# An antibody Fv against a grass TIGR01589 protein

## How the starting design sits

We start with an antibody Fv set against a largely helical surface of its target, a plant-specific domain TIGR01589 family protein from the Poaceae. Nothing here comes from the bench: the structures and every effect on binding are a model's predictions.

Target sequence: MALGDNSNPASYIHTVQHLIERCMTFGMSMEECMEALAKRADVQPVVTSTVWKELEKENKEFFDQYKQWMSEKRSATSNS

Starting design: VH: QVQLVESGGGVVQPGRSLRLSCAASGFTFSDYWMHWIRQSPGKGLEWVAIINGEVDLEYYADSVKGRFTISRDNSKNTLYLQMNSLRAEDTAVYYCAKELSLGYLQISGMDVWGQGTTVTVSS VL: DIQMTQSPSTLSTSVGDRVTITCRASQSIVSLLAWYQQKPGKAPKLLIYKASSLESGVPSRFSGSGSGTEFTLTISSLQPDDFATYYCQQLFSGYTFGQGTKLEIK

This is the structural model for those sequences.
């Protein structure tokens, strides 16, 4: 609940960025992150998707590598 | 002074349970992701689990998923690891660690570690 | 999973030497790598984060470099306090540590 009550908007956005980073470390897509943060952190999905897209715009190399890794991992899973 | 102190280690038989505690001081505990990391001669350093400071968001290594539960009590500045169905391969020194939190895409590592508590699982 | 391989496993060296330790990732981790120092009976201590950023209080003789799959930790002039085991850690996907490099007195 404290995340949804943050009176400092810049601090709130930094907290959402932190949560997204952790979702990515554990292999989540943007949509999976939106669902998890809504359920677990009371973060509106539109906030999550907006922050994700801003991170992607500023960090294209990282996100390109992340998407490639996700695609390879999901292809390996489908071969079983 | 930032300090982490683990406790609750001991010698237990396989299949038993043990609960570790980590007392934190010198920083705003609820602001930080906290980790459990273990070290053994056979496997070296191995990350175990992570938990967010304020929300119910936690993740586990595959080797402990379903058997271990990380939790925290921010009113007591204490991190916990409940270890069930212990196996010989869980034998290690267990560290709690504070994440260095620098914000977005600045995942940086663990800047403060406790001195560890030893768990020995032997039959 | 992303595997981290350090080289060498053990390095014998003398005070004053320039030391280089290498860490290789099995796939790109961009620059999400940390270096730790550990002495016997003690917990690891963070030296370098984000591949090349020096943690507060760490002597400037320590430096890190690299990106992608190849990373190095350099000690420009080895001091007696630097004999220890050094670990790298990737933070791109999960949290995988290298197996360690033990730095010993020659």
């Amino acid at each position: 609940m404290a995340l949804g009550d943050n009176s400092n908007p810049a601090s709130y956005i930094h907290t959402v960025q932190h949560l997204i980073e952790r979702c990515m470390t554990f292999g989540m897509s943007m949509e999976e992150c939106m669902e998890a943060l809504a359920k677990r952190a009371d973060v509106q999905p539109v906030v999550t998707s907006t922050v994700w897209k801003e991170l992607e715009k500023e960090n294209k190399e990282f996100f390109d590598q992340y998407k490639q890794w996700m695609s390879e991992k999901r292809s390996a899973t489908s071969n079983s | 002074q930032v300090q982490l102190v683990e406790s609750g280690g001991g010698v237990v038989q396989p299949g038993r349970s043990l609960r570790l505690s980590c007392a934190a001081s010198g920083f705003t505990f609820s602001d930080y992701w906290m980790h459990w990391i273990r070290q053994s001669p056979g496997k070296g350093l191995e990350w175990v689990a992570i938990i967010n400071g304020e929300v119910d968001l936690e993740y586990y290594a595959d080797s402990v998923k379903g058997r271990f539960t990380i939790s925290r009590d921010n009113s007591k500045n204490t991190l916990y690891l409940q270890m069930n169905s212990l196996r010989a391969e869980d034998t290690a020194v267990y560290y709690c660690a504070k994440e260095l939190s620098l914000g977005y895409l600045q995942i940086s590592g663990m800047d403060v570690w406790g001195q560890g508590t030893t768990v020995t699982v032997s039959s | 999973d992303i595997q981290m391989t350090q080289s060498p496993s053990t390095l014998s060296t003398s005070v004053g030497d320039r030391v280089t330790i290498t860490c290789r990732a099995s796939q790109s981790i961009v620059s999400l790598l940390a270096w730790y120092q550990q002495k016997p009976g003690k917990a690891p201590k963070l030296l370098i984060y984000k591949a090349s950023s020096l943690e507060s209080g760490v002597p400037s003789r320590f430096s890190g470099s690299g990106s992608g799959t190849e990373f190095t930790l350099t000690i420009s002039s080895l001091q007696p306090d630097d004999f220890a085991t050094y670990y790298c850690q990737q933070l791109f996907s999960g949290y995988t540590f290298g197996q360690g490099t033990k730095l010993e007195i020659k």

Numbering runs sequentially along each chain. Binder residues carry HC or LC, for heavy or light chain, and residues without a tag are the target's.

Target Arg22 lies among HC Trp33, HC Ile50 and HC Tyr59 and forms a salt bridge with HC Glu99. Nearby Phe26 meets hydrophobic side chains from both chains, while HC Asp56 pairs with Arg40. The light chain reaches across to the helix bearing Phe62, Gln65, Tyr66 and Trp69.

We compare each trial with the working design, meaning the best so far, and edits stay only if they improve on it.

## HC CDR3 and the light-chain loops

Trial 1 is HC I107Y, at a CDR3 isoleucine that rests against Glu21 and Arg22. The I107Y form is predicted to grip the target about as tightly as the working design. The tyrosine hydrogen-bonds to Glu21 but gives up Arg22, so gain and loss may cancel.

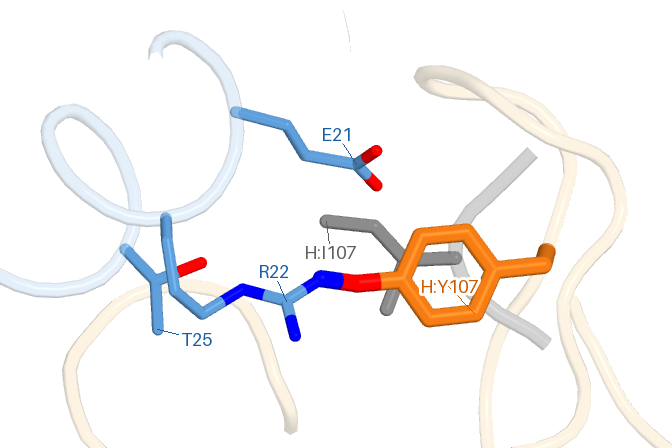
HC I107Y beside target Glu21, Arg22 and Thr25, with the old side chain gray, the new one orange and target residues blue. Each close-up shows one of several predicted models, with close polar atoms joined by dashes; the description keeps to bonds found in a majority of the models.

Trial 2 pairs HC L105I with LC S28E. HC Leu105 touches Glu21, Asn59 and Phe62 and makes a backbone hydrogen bond to Glu21, while LC Ser28, in CDR1, meets Gln65. On evaluation, predicted binding is about level with the working design. Both new residues keep the same partners, and a backbone bond can readily survive a swap between similar side chains.

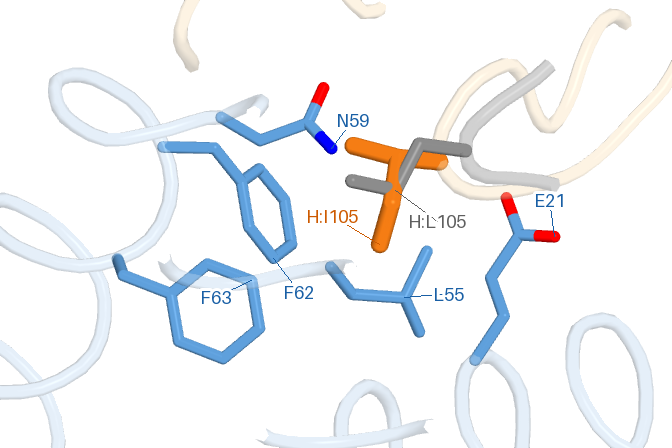
HC L105I with target Glu21, Leu55, Asn59, Phe62 and Phe63.

Trial 3 is LC F92L. This CDR3 phenylalanine nestles among Phe62, Gln65, Tyr66 and Trp69. If the edit were made, binding would be expected to suffer severely. The model cannot place the variant reliably, so we have no new contacts to read. Leucine is hydrophobic too, but it probably lacks the broad, flat face this aromatic cluster needs.

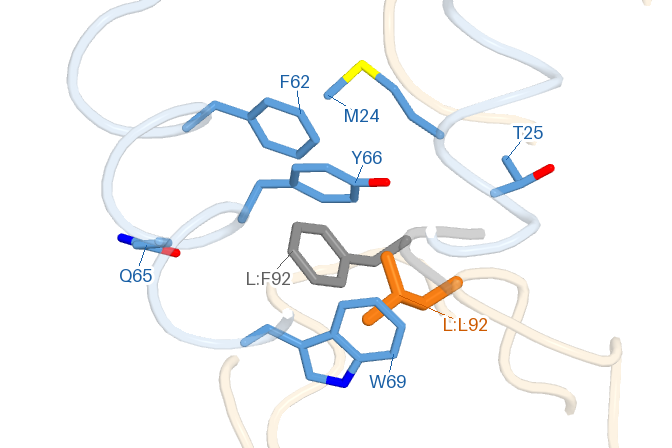
LC F92L with target Met24, Thr25, Phe62, Gln65, Tyr66 and Trp69.

Trial 4 is HC L102D, at a CDR3 position with no lasting target contact. The L102D form is predicted to hold on about as tightly. The aspartate finds no partner either, though HC Val55 now reaches Leu19. A side chain away from the target can plausibly take a charge at little cost.

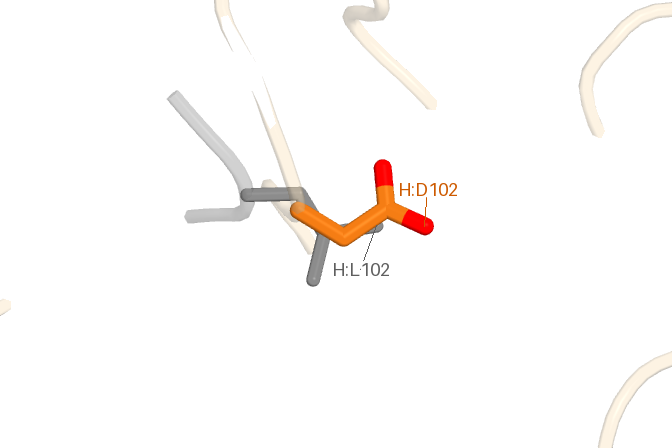
HC L102D, with no target residue near enough to draw.

Trial 5 combines LC S28G and LC L91Y. LC Ser28 lies against Gln65, and LC Leu91 only grazes Thr25. Evaluated together, the edits give stronger predicted binding, and both enter the working design. The glycine hardly reaches Gln65, the tyrosine still only grazes Thr25, and HC Tyr104 leaves Gln17 and Leu55. These contacts do not explain the gain, and we cannot assign it to either edit.

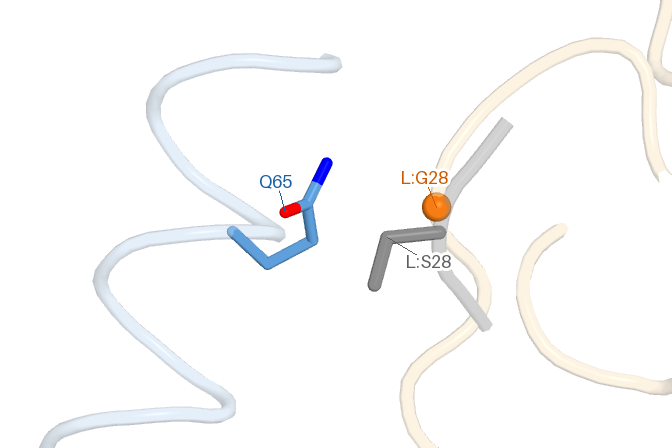
LC S28G with target Gln65.

## Around Arg22 and Phe26, and out to the rim

Trial 6 makes HC I50V and LC V30F. HC Ile50, in CDR2, leans on Phe26, and LC Val30, in CDR1, on Gln65. With these edits, binding would be expected to fall sharply. No dependable arrangement of the complex emerges. The valine may leave a gap beside Phe26, or the phenylalanine may crowd the Gln65 helix, but the trial cannot separate the two.

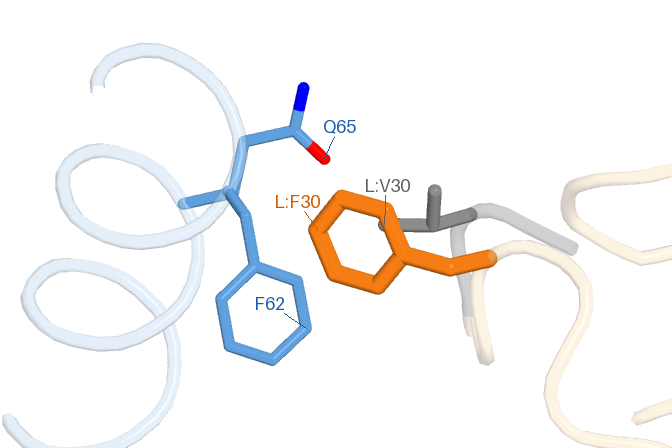
LC V30F with target Phe62 and Gln65.

Trial 7 brings two CDR2 edits, HC E54S and HC Y59L. HC Glu54 brushes Met1, while the ring of HC Tyr59 lies against Arg22 and Phe26. This form is predicted to grip less tightly. The serine still brushes Met1, and the leucine keeps Phe26 but loses Arg22. LC Tyr95 gains a hydrogen bond to Arg22, but the HC Asp56 salt bridge to Arg40 goes, as does a backbone bond from HC Gly103 to His18. Losing the ring may unsettle the loop, though either edit could contribute.

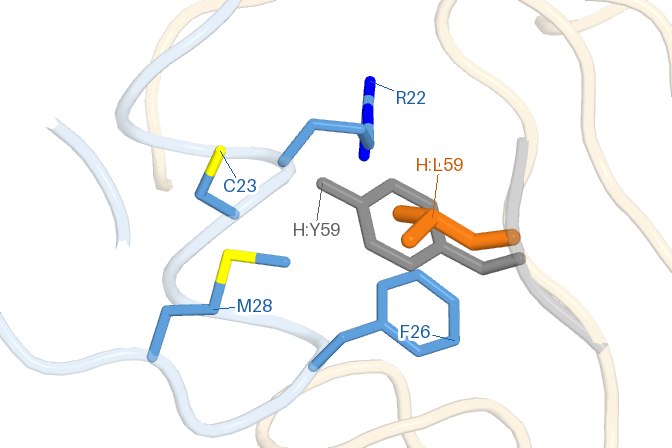
HC Y59L with target Arg22, Cys23, Phe26 and Met28.

Trial 8 is HC L102T with LC G28D. HC Leu102 now skims His14 and His18, and LC Gly28 skims Gln65. When we evaluate the pair, predicted binding is weaker than the working design's. The threonine has no regular partner, the aspartate settles against Gln65, and LC Gln27 gains a hydrogen bond to Trp69. Perhaps the loop prefers glycine's flexibility, but the contacts offer no clear cause.

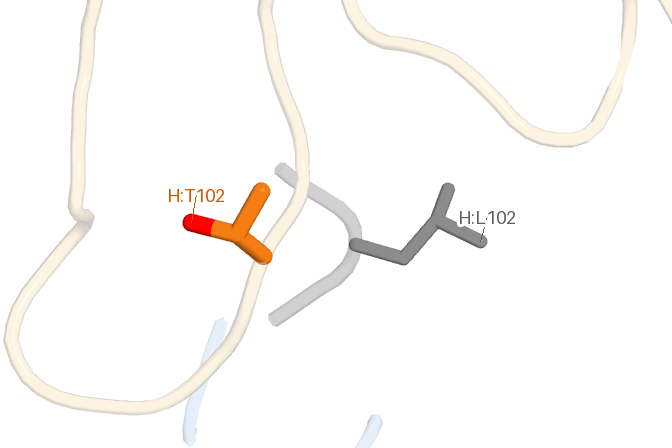
HC L102T, with the old binder overlaid on the new pose and no target residue near enough to draw.

Trial 9 is HC E99D, shortening the CDR3 acid that pairs with Arg22. Were this edit made, modelled binding would probably be about unchanged. Aspartate keeps the salt bridge, although HC Tyr59 slips off Arg22. The charge seems to matter more than the exact reach.

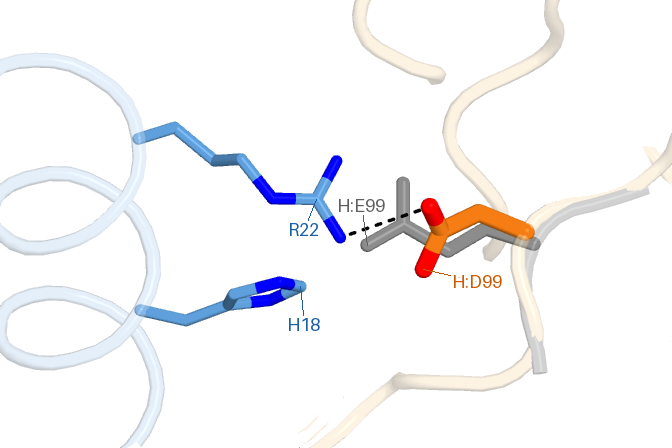
HC E99D with target His18 and Arg22.

Trial 10 is HC W33F, at the CDR1 tryptophan covering Leu19 and Arg22. The W33F form is predicted to hold the target less tightly. Phenylalanine keeps Arg22 but trades Leu19 for His18. The HC Asp56 bridge to Arg40 is lost, along with LC Gln27's contact with Trp69. The larger ring system probably spans this part of the helix better and helps seat the neighbouring loops.

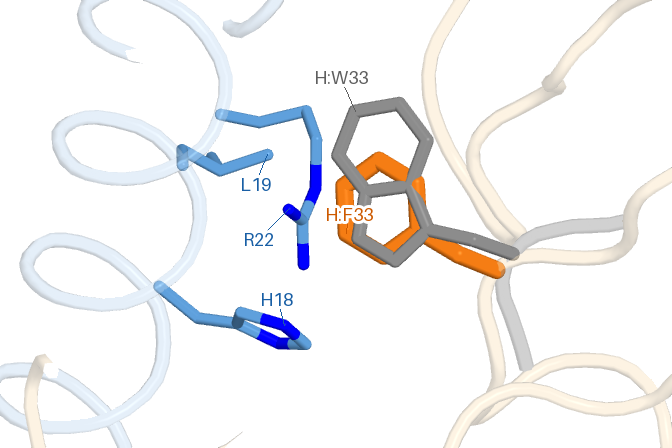
HC W33F with target His18, Leu19 and Arg22.

Trial 11 takes HC Y59L alone, again replacing the tyrosine against Arg22 and Phe26. On evaluation, predicted binding is far weaker, and the model settles on no trustworthy pose. With trial 7, this suggests that leucine cannot stand in for a ring, which can lie flat against both arginine and phenylalanine. Why the paired version suffers less is unclear.

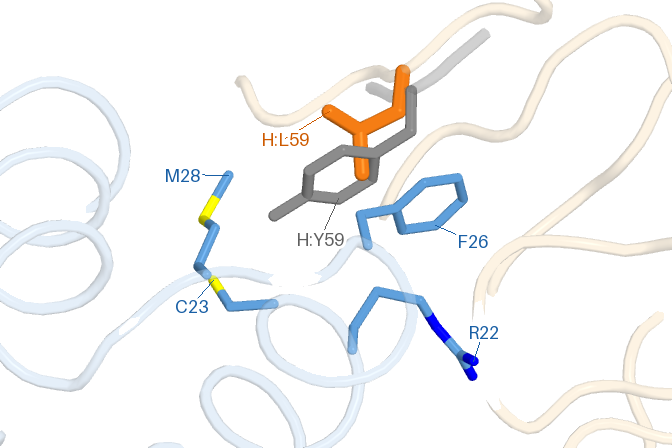
HC Y59L with target Arg22, Cys23, Phe26 and Met28.

## The CDR3 loops and the aromatic patches

Trial 12 makes HC G103S and HC Y104H. The backbone of HC Gly103 hydrogen-bonds to His14 and His18, while HC Tyr104 lightly touches those two and Glu21. If both edits were made, predicted binding would stay much the same. The serine's backbone bonds to Gln17 instead, the histidine remains marginal, and HC Tyr59 loses Arg22. This stretch of loop appears able to exchange one polar partner for another.

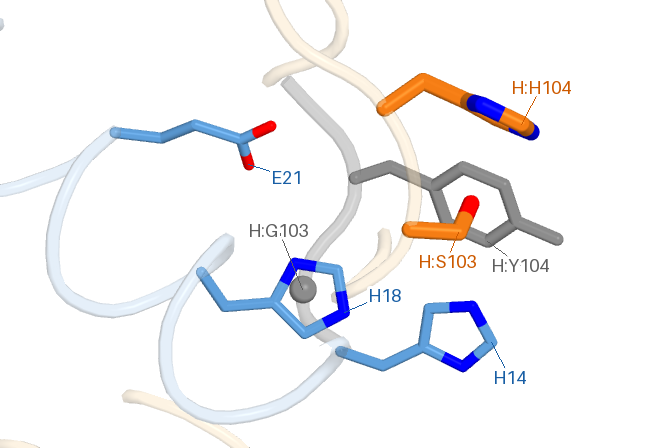
HC G103S and HC Y104H with target His14, His18 and Glu21.

Trial 13 pairs LC S93E and LC G94Y in CDR3. LC Ser93 touches and hydrogen-bonds to Trp69, and LC Gly94 bonds to Thr25, backbone to backbone. This form is predicted to grip less tightly. Yet the glutamate stays against Trp69 and gains a salt bridge to Lys73, and the tyrosine keeps the backbone bond and adds Phe26. The serine's hydrogen bond is gone, and HC Tyr59 leaves Arg22. A charge beside aromatic rings, or bulk in place of glycine, may cost more than the new contacts repay.

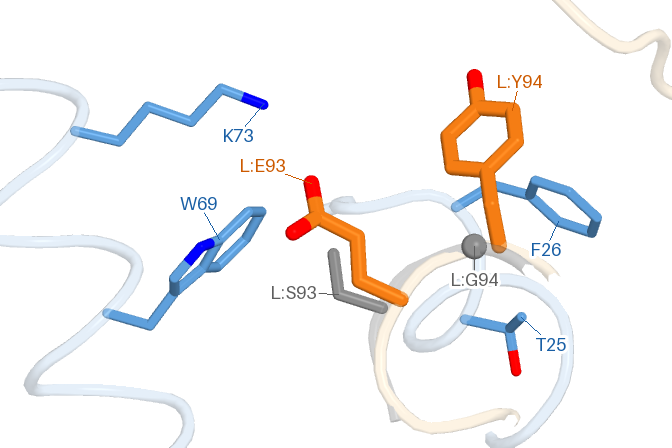
LC S93E and LC G94Y with target Thr25, Phe26, Trp69 and Lys73.

Trial 14 is LC S93I, changing only that serine bonded to Trp69. Evaluated against the working design, it gives stronger predicted binding, and we carry it forward. Isoleucine lies against both Tyr66 and Trp69. The serine's hydrogen bond disappears, as do the HC Gly103 bond to His18 and the LC Gln27 contact with Trp69. Covering these rings with a nonpolar side chain seems worth more than those losses.

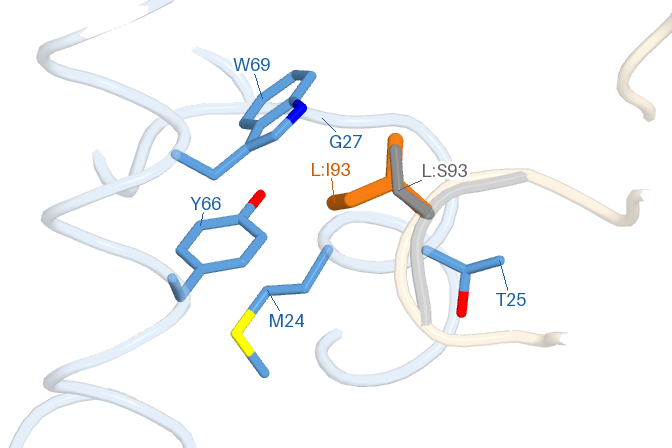
LC S93I with target Met24, Thr25, Gly27, Tyr66 and Trp69.

Trial 15 combines HC Y59F and HC I107V. At this point HC Tyr59 rests on Phe26, and HC Ile107 scarcely reaches Arg22. With both edits, binding would be expected to improve, so both join the working design. The phenylalanine contacts Arg22, Cys23, Phe26 and Met28, while the valine makes no sustained contact. HC Tyr104 meets His18 and LC Tyr95 bonds to Arg22, but HC Val55 and HC Leu57 leave Leu19. A ring without its hydroxyl may sit deeper in this largely nonpolar patch, though neither edit is tested alone.

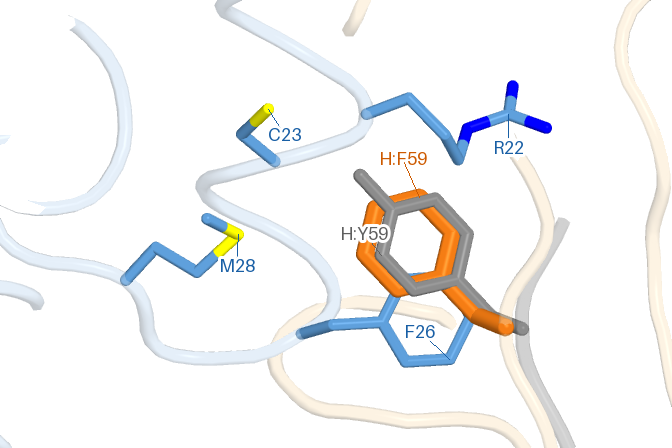
HC Y59F with target Arg22, Cys23, Phe26 and Met28.

## The whole interface

The best design overall carries HC Y59F and HC I107V with LC S28G, LC L91Y and LC S93I. It is predicted to bind far better than the start, and its interface is modelled with confidence.

Final design: VH: QVQLVESGGGVVQPGRSLRLSCAASGFTFSDYWMHWIRQSPGKGLEWVAIINGEVDLEFYADSVKGRFTISRDNSKNTLYLQMNSLRAEDTAVYYCAKELSLGYLQVSGMDVWGQGTTVTVSS VL: DIQMTQSPSTLSTSVGDRVTITCRASQGIVSLLAWYQQKPGKAPKLLIYKASSLESGVPSRFSGSGSGTEFTLTISSLQPDDFATYYCQQYFIGYTFGQGTKLEIK

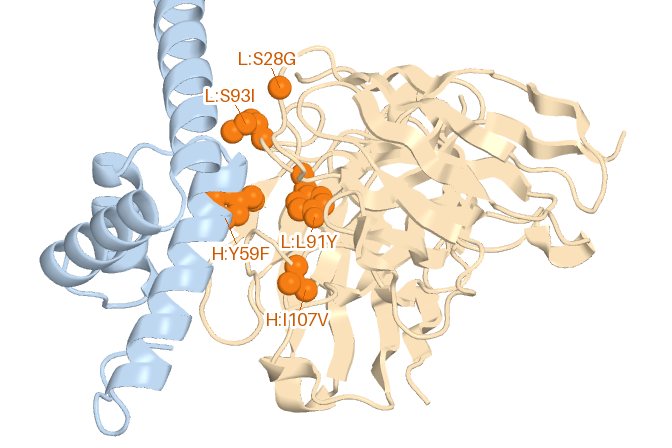
The final complex, with the target pale blue, the binder pale orange and the side chains that differ from the start as orange spheres.

So what does this target want? Around Arg22 and Phe26, the predictions favor aromatic cover: tryptophan at HC 33 and a ring at HC 59, where the best design has phenylalanine. Either acid serves at HC 99 to pair with Arg22. Against Phe62, Tyr66 and Trp69, they favor phenylalanine at LC 92 and a nonpolar neighbour, isoleucine, at LC 93.

The best design also retains the HC Asp56 bridge to Arg40 and backbone bonds from LC Gly94 to Thr25 and from HC Leu105 to Glu21, though no trial isolates their worth. HC 103 through 107 tolerate the changes tried there.

The predictions argue against leucine at HC 59 or LC 92, and against the smaller ring at HC 33. They also disfavor HC I50V with LC V30F, HC L102T with LC G28D, and LC S93E with LC G94Y, each judged only as a pair. Overall, they favor well-fitted rings and nonpolar cover, and an added hydrogen bond or salt bridge is no assurance of a gain.